Mutations at the interface of a nanobody and a UPF0033 protein

The target was a UPF0033 domain-containing protein from Gammaproteobacteria, possibly just one domain of it, with this sequence: MSEIPSKIELDARGLSCPMPLLKLKQQLNCMQIGQWIEVKTTDPGSLRDFAAFTAMVGHIIHEQSEQDNEYLFIIEKRV

The binder was a nanobody, and it began with this sequence: EVQLVESGGRLVRTGGSLRLSCAASGFTDDNYAIGWFRQAPGKEREVVAAISWSRGSTWHADFVKGRFTISRDNAKNTVYLQMNSLKPEDTAVYYCAADDLYGDDVSEDFDYWGQGTQVTVSS

Structure prediction before any mutation:
């Protein structure tokens, strides 16, 4: 039993705006401050939504990348 | 303040159609999601469809299988749920709800809720 990961994952691929952001908010509500979440999306609207949301609320996007029409975010819950 | 008023719920027969309306007011910007939720007796509330106010992009739950369509009329500040091919399983109180996408509330619940409108589908 070596898989007690601190990594939380959210798969929001295939979801159109506004659902990726809404699911991220939902998951963050279940997390503790300092935890990180990896989020995958395919809707390019998530780029604006996640950036605006995290900046307004006070979370940190540590990584944002894209490949093969998929977007990956690494976000830290700070509040 | 944001206010949401649903209308249009009524008794319809299986296979019938119905359009729900949600009159929205009090928004200070366009960074809101508006969604339709439903709650049948003894069941948990579930999201049926959602729309991004600023982009107009939409999402629909799989269980409505293209039978329901969310749309909006910006001139009237109104969101609609067109419900076709209704089944008895669609019987529920339907709620319009709005969420401030960039608000400081990370709750899973939407920020603002209407009072609900009853849809009853008879066999």
């Amino acid at each position: 039993m070596s898989e007690i990961p601190s990594k939380i994952e959210l798969d929001a691929r295939g979801l159109s705006c506004p659902m990726p952001l809404l699911k991220l908010k939902q998951q963050l509500n279940c997390m503790q401050i300092g935890q990180w979440i990896e989020v995958k999306t395919t809707d390019p609207g998530s780029l604006r939504d996640f950036a605006a949301f995290t900046a307004m609320v006070g979370h940190i996007i540590h990584e944002q990348s894209e490949q093969d029409n998929e977007y990956l975010f690494i976000i830290e819950k700070r509040v | 303040e944001v206010q949401l008023v649903e209308s249009g719920g009524r008794l319809v027969r299986t296979g019938g159609s119905l359009r729900l309306s949600c009159a929205a007011s009090g928004f200070t910007d366009d960074n809101y999601a508006i969604g339709w939720f439903r709650q049948a007796p003894g069941k948990e509330r579930e999201v049926v469809a959602a729309i991004s106010w600023s982009r107009g992009s939409t999402w629909h739950a799989d269980f409505v299988k293209g039978r329901f369509t969310i749309s909006r009329d910006n001139a009237k500040n109104t969101v609609y749920l067109q419900m076709n091919s209704l089944k008895p399983e669609d019987t529920a109180v339907y709620y319009c709800a709005a969420d401030d996408l960039y608000g400081d509330d990370v709750s899973e619940d939407f920020d603002y809720w209407g009072q609900g409108t009853q849809v009853t589908v008879s066999s």

The site on the target combined a loop, Leu15 to Pro18, with a helical surface. There, hydrophobic residues such as Met19, Leu21, Leu22 and Phe53 lay alongside the charged Lys25, Arg48 and Asp49. The nanobody's CDR2 mainly faced the loop, and its CDR3 faced the helices. Residues are numbered sequentially along each chain, not by an antibody scheme.

Every structure and binding effect we will discuss was computed rather than measured. Each variant was made from the best design so far, which we will call the template, and compared with it.

We begin in CDR2, with serine 52 to histidine. The serine had rested against the target's Pro18. Following this mutation, the nanobody was predicted to bind more strongly, and the variant became the template. His52 lay against the target's Cys17, while the binder's Leu101 picked up a contact with Pro18. The larger ring probably let the nanobody cover the loop more completely.

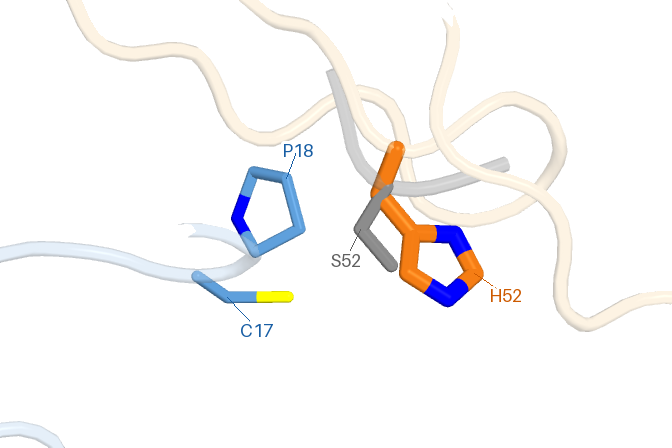
Serine 52 to histidine beside the target's Cys17 and Pro18, with the old side chain in gray, the new one in orange and target residues in blue. Dashes in these pictures mark polar contacts in a single prediction; the text counts only contacts that most of the models share.

Over in CDR3, aspartate 105 to lysine reversed the charge of a residue that only grazed the target's Lys25. Predicted binding held steady, and the template was unchanged. The lysine brushed the target's Lys25 and Phi53, apparently too lightly for its charge to matter much.

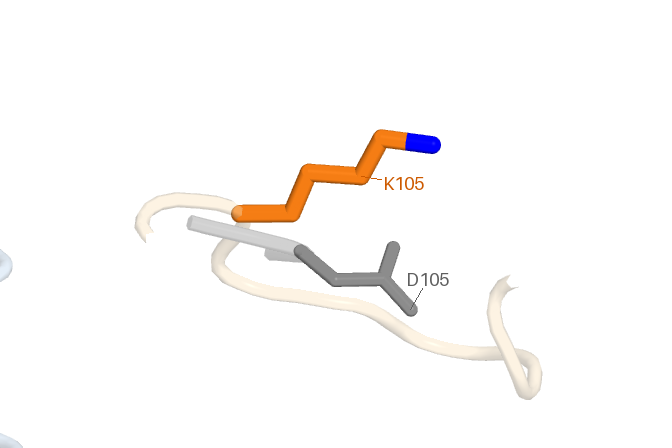
Aspartate 105 to lysine, with no target residue near enough to draw.

Next came alanine 33 to phenylalanine in CDR1, where the methyl group had sat against the target's Pro18 and Leu22. This mutant was expected to bind far less avidly than the template and was discarded. It could not be placed reliably on the target. A likely explanation is that a space suited to a methyl group had no room for an aromatic ring, however hydrophobic its neighbours.

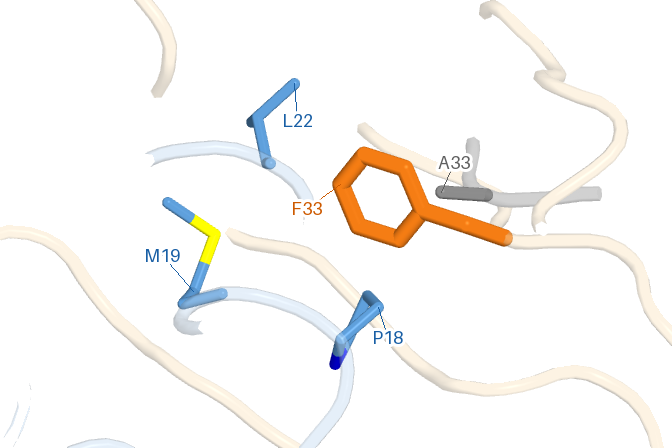
Alanine 33 to phenylalanine, with the target's Pro18, Met19 and Leu22.

One variant paired tryptophan 53 to valine in CDR2 with aspartate 99 to glutamate in CDR3. The tryptophan had no consistent partner, while the aspartate touched the target's Leu22 and formed a salt bridge with Lys25. The prediction was a probable wash, so neither mutation was kept. Val53 found no partner either, Glu99 preserved both contacts, and the binder's Arg55 gained a hydrogen bond to the backbone of the target's Gly45. Either acid seemed able to reach the lysine.

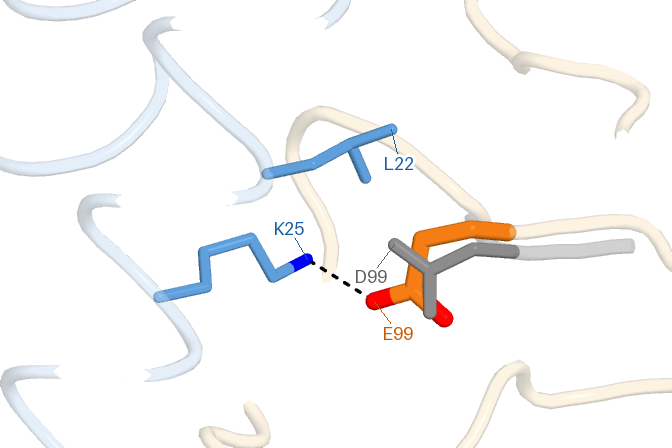
Aspartate 99 to glutamate, with the target's Leu22 and Lys25.

Serine 57 to asparagine altered a CDR2 residue that nestled against the target's Cys17 and hydrogen-bonded to its backbone. The modelled interface was plausibly less stable, and the serine stayed. No dependable arrangement of the complex emerged, but the longer amide may have fitted poorly where a short hydroxyl had reached the backbone.

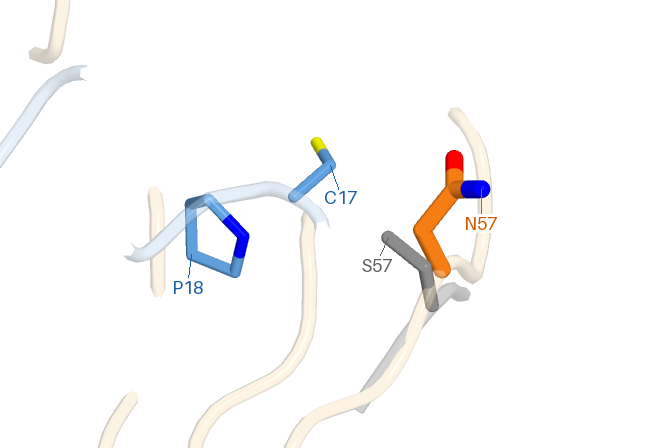
Serine 57 to asparagine, with the target's Cys17 and Pro18.

Two CDR3 neighbours then changed together, glycine 103 to glutamate and aspartate 104 to glutamate. The glycine had skimmed the target's Lys25, Phe53 and Val57, and the aspartate had leaned on Val57. With both mutations, the nanobody was predicted to bind more strongly, and this became the template. The backbone of Glu103 hydrogen-bonded to Lys25. Glu104 stayed on Val57 and added a hydrogen bond to the target's His59 and a salt bridge to its Lys77. Longer reach at 104 may have helped, as may a less flexible backbone at 103, but we cannot divide the credit.

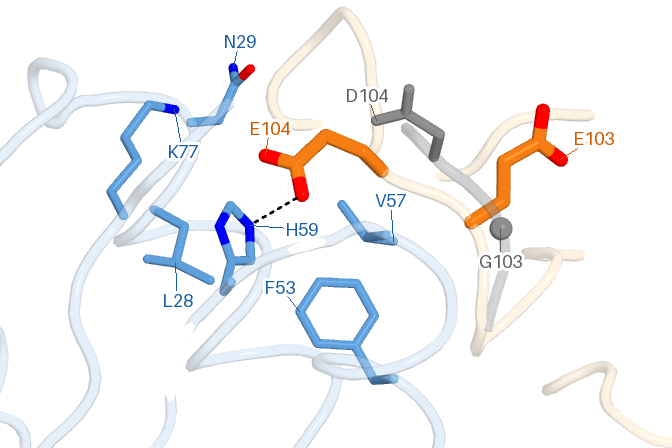
Glycine 103 to glutamate and aspartate 104 to glutamate, with target residues including Phe53, Val57, His59 and Lys77.

Another pair was threonine 58 to tyrosine in CDR2 and serine 107 to threonine in CDR3. Thr58 had bonded through its backbone to the target's Ser16, and Ser107 had just reached the target's Asn29. Computed binding stayed level with the template, which remained in place. Tyr58 kept its hydrogen bond, and the backbone of Thr107 formed one with Asn29. Main-chain bonds can survive a change of side chain, which may explain the tolerance.

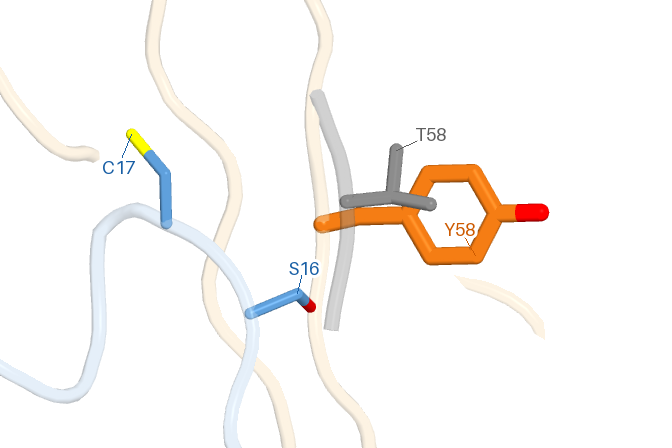
Threonine 58 to tyrosine, with the target's Ser16 and Cys17.

Now consider tyrosine 102 to alanine in CDR3. The tyrosine lay against the target's Leu21, Asp49, Ala52 and Phe53, and also hydrogen-bonded to Asp49. The alanine mutant was expected to bind much less avidly than the template and was dropped. It gave no trustworthy model of the complex. Presumably a methyl group could replace neither the ring's broad hydrophobic contact nor the hydroxyl's polar one.

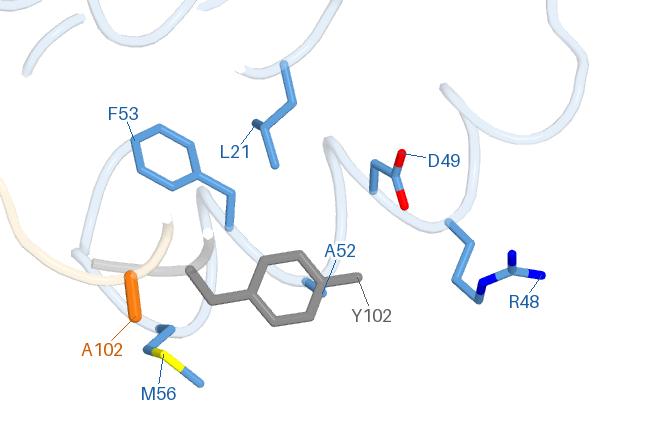
Tyrosine 102 to alanine, with target residues including Leu21, Asp49, Ala52 and Phe53.

Isoleucine 51 to aspartate changed a CDR2 residue with only a glancing contact to the target's Pro18. The prediction was a probable impairment, and a large one, so the isoleucine remained. The variant's placement was uncertain, and so faint a contact hardly explains the loss. This side chain usually points into a nanobody's core, where a charge could have disturbed the support for CDR2.

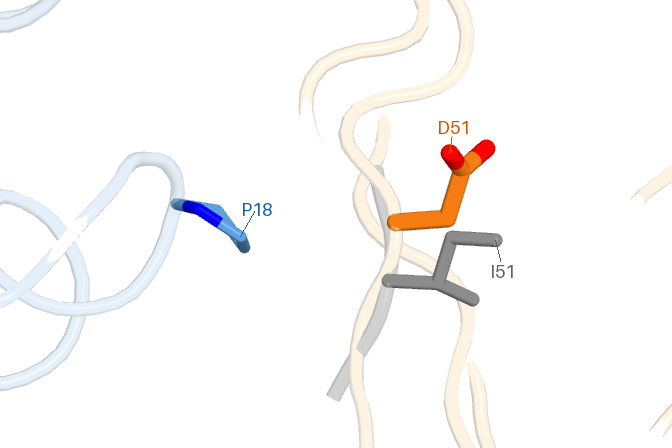
Isoleucine 51 to aspartate, with the target's Pro18.

Threonine 58 to proline revisited the residue whose backbone bonded to the target's Ser16. The computed interface was plausibly less stable, and the template stood. The hydrogen bond survived, so the contacts did not account for the result. Since tyrosine had been tolerated in the earlier pair, proline's restricted backbone was a likelier cause than the loss of threonine.

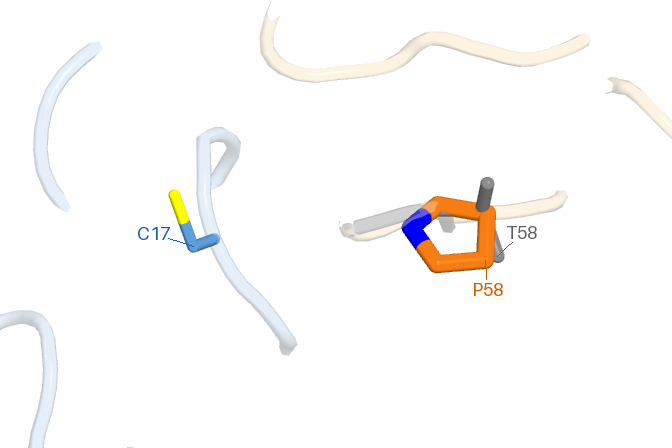
Threonine 58 to proline, with the target's Cys17.

One position along came tryptophan 59 to tyrosine. The tryptophan had covered the target's Leu15 and Met19. After this mutation, the nanobody was predicted to bind far more weakly, and the tryptophan was retained. No convincing bound arrangement was found. Although both residues are aromatic, tyrosine's smaller, more polar ring may have failed to span the two hydrophobic side chains.

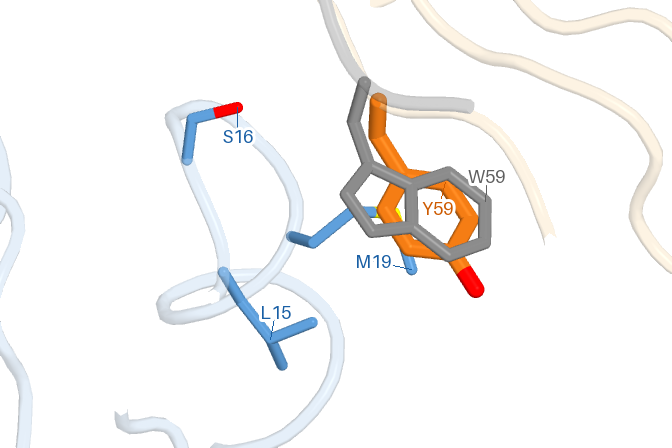
Tryptophan 59 to tyrosine, with the target's Leu15, Ser16 and Met19.

Serine 57 to glycine returned to the residue that touched the target's Cys17 and bonded to its backbone. Predicted binding deteriorated sharply against the template, and the variant was set aside. Its contacts could not be established. With both a larger and a smaller replacement faring worse, the position seemed to favor a hydroxyl at just this reach, and glycine may also have loosened the loop.

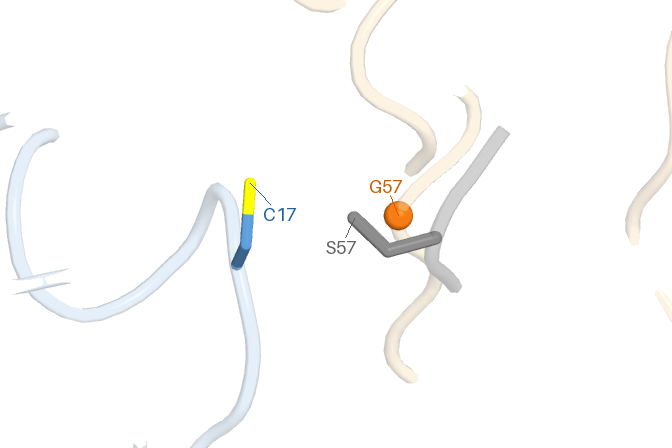
Serine 57 to glycine, with the target's Cys17.

In CDR3, leucine 101 to threonine came with serine 107 to aspartate. The leucine sat among the target's Pro18, Leu21 and Leu22, its backbone bonded to Lys25, while the serine lightly touched Asn29. This double mutant was expected to bind far less avidly than the template, and neither change went forward. The complex was too uncertain to interpret. Shrinking a well-surrounded hydrophobic side chain was a plausible cause, though the new charge at 107 could have contributed.

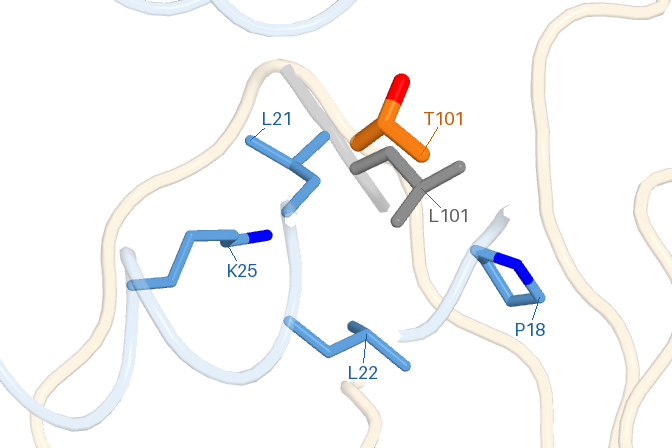
Leucine 101 to threonine, with the target's Pro18, Leu21, Leu22 and Lys25.

The same loop then received tyrosine 102 to histidine and glutamate 104 to tryptophan. On the target, the tyrosine had engaged Leu21, Asp49, Ala52 and Phe53, and the glutamate had engaged Val57, His59 and Lys77. The computation pointed to a severe impairment, so the template was kept. The variant found no well-defined position on the target. Histidine, like alanine before it, may have been a poor substitute for the tyrosine ring, but the tryptophan also removed a charge and added bulk, and the effects could not be separated.

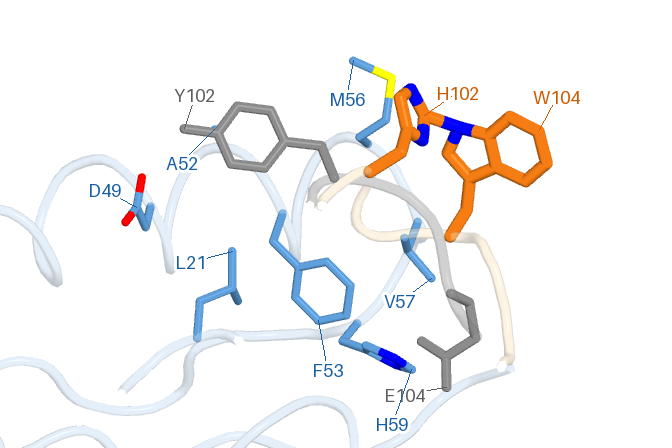
Tyrosine 102 to histidine and glutamate 104 to tryptophan, laid onto the template's pose, with target residues including Leu21, Asp49, Phe53, Val57 and His59.

Aspartate 100 to alanine changed a CDR3 residue whose backbone hydrogen-bonded to the target's Lys25. The modelled interface was plausibly more stable, and this variant became the template. Ala100 made the same bond, so the contacts offered no explanation. Perhaps removing a charge with no target partner eased repulsion within a very acidic loop.

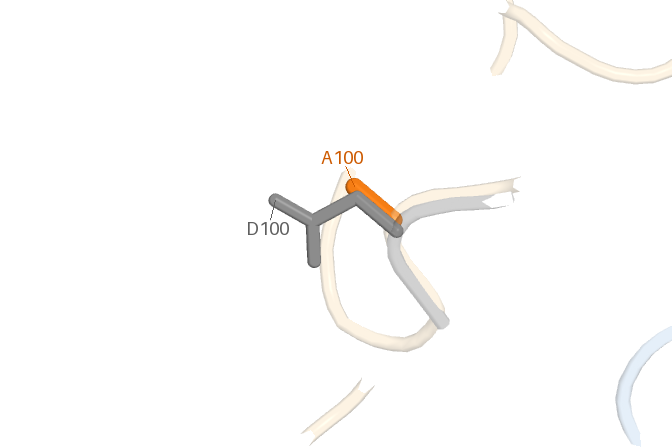
Aspartate 100 to alanine, with no target residue near enough to draw.

Further along CDR3, phenylalanine 110 to methionine replaced a ring that rested on the target's Leu22. Following this mutation, the nanobody was predicted to bind more strongly, and the methionine was kept. It touched the same leucine, so there was no new partner to explain the gain. Its flexible chain may simply have fitted more comfortably than a rigid ring.

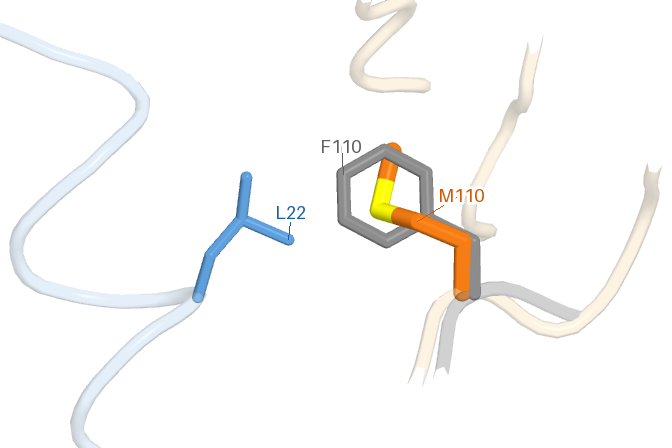
Phenylalanine 110 to methionine, with the target's Leu22.

That variant was the best design overall, with this sequence: EVQLVESGGRLVRTGGSLRLSCAASGFTDDNYAIGWFRQAPGKEREVVAAIHWSRGSTWHADFVKGRFTISRDNAKNTVYLQMNSLKPEDTAVYYCAADALYEEDVSEDMDYWGQGTQVTVSS

It carried serine 52 to histidine, aspartate 100 to alanine, glycine 103 to glutamate, aspartate 104 to glutamate and phenylalanine 110 to methionine. It was predicted to bind far better than the starting nanobody, although confidence in its interface was only moderate. In this model, Glu104 still touched the target's Val57 but no longer showed its links to His59 and Lys77, while the binder's Asp105 formed a salt bridge with Lys25. Those shifting polar contacts therefore deserve caution.

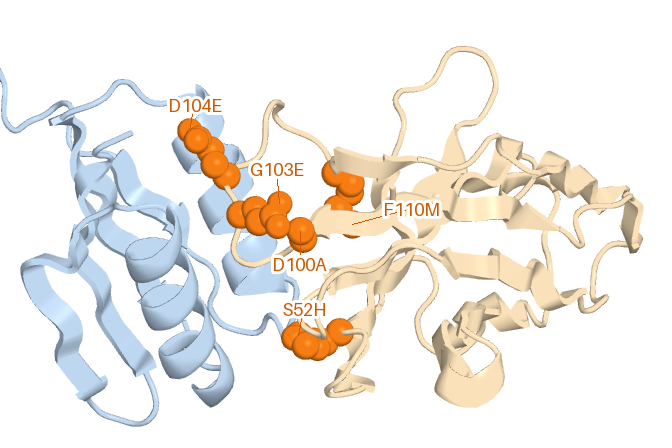
The whole final complex, with the target in pale blue, the binder in pale orange and the side chains that differ from the start as orange spheres.

So what did this target want from a binder? On its helical surface, the predictions favored a hydrophobic centre, with the binder's Leu101 against Pro18, Leu21 and Leu22, Tyr102 offering a ring to Leu21 and Phe53 and a hydrogen bond to Asp49, and a flexible Met110 on Leu22. Around that centre, they favored alanine at binder position 100 and glutamates at 103 and 104 taken together, while an acid at 99 and several backbone hydrogen bonds engaged the target's Lys25. Along the target's loop, they favored the binder's His52 and the short hydroxyl of Ser57 at Cys17, a small Ala33 beside Pro18, and the broad ring of Trp59 over Leu15 and Met19. They argued against bulk at binder position 33, an acid at 51, asparagine or glycine at 57, proline at 58, and smaller side chains at 59, 102 and probably 101.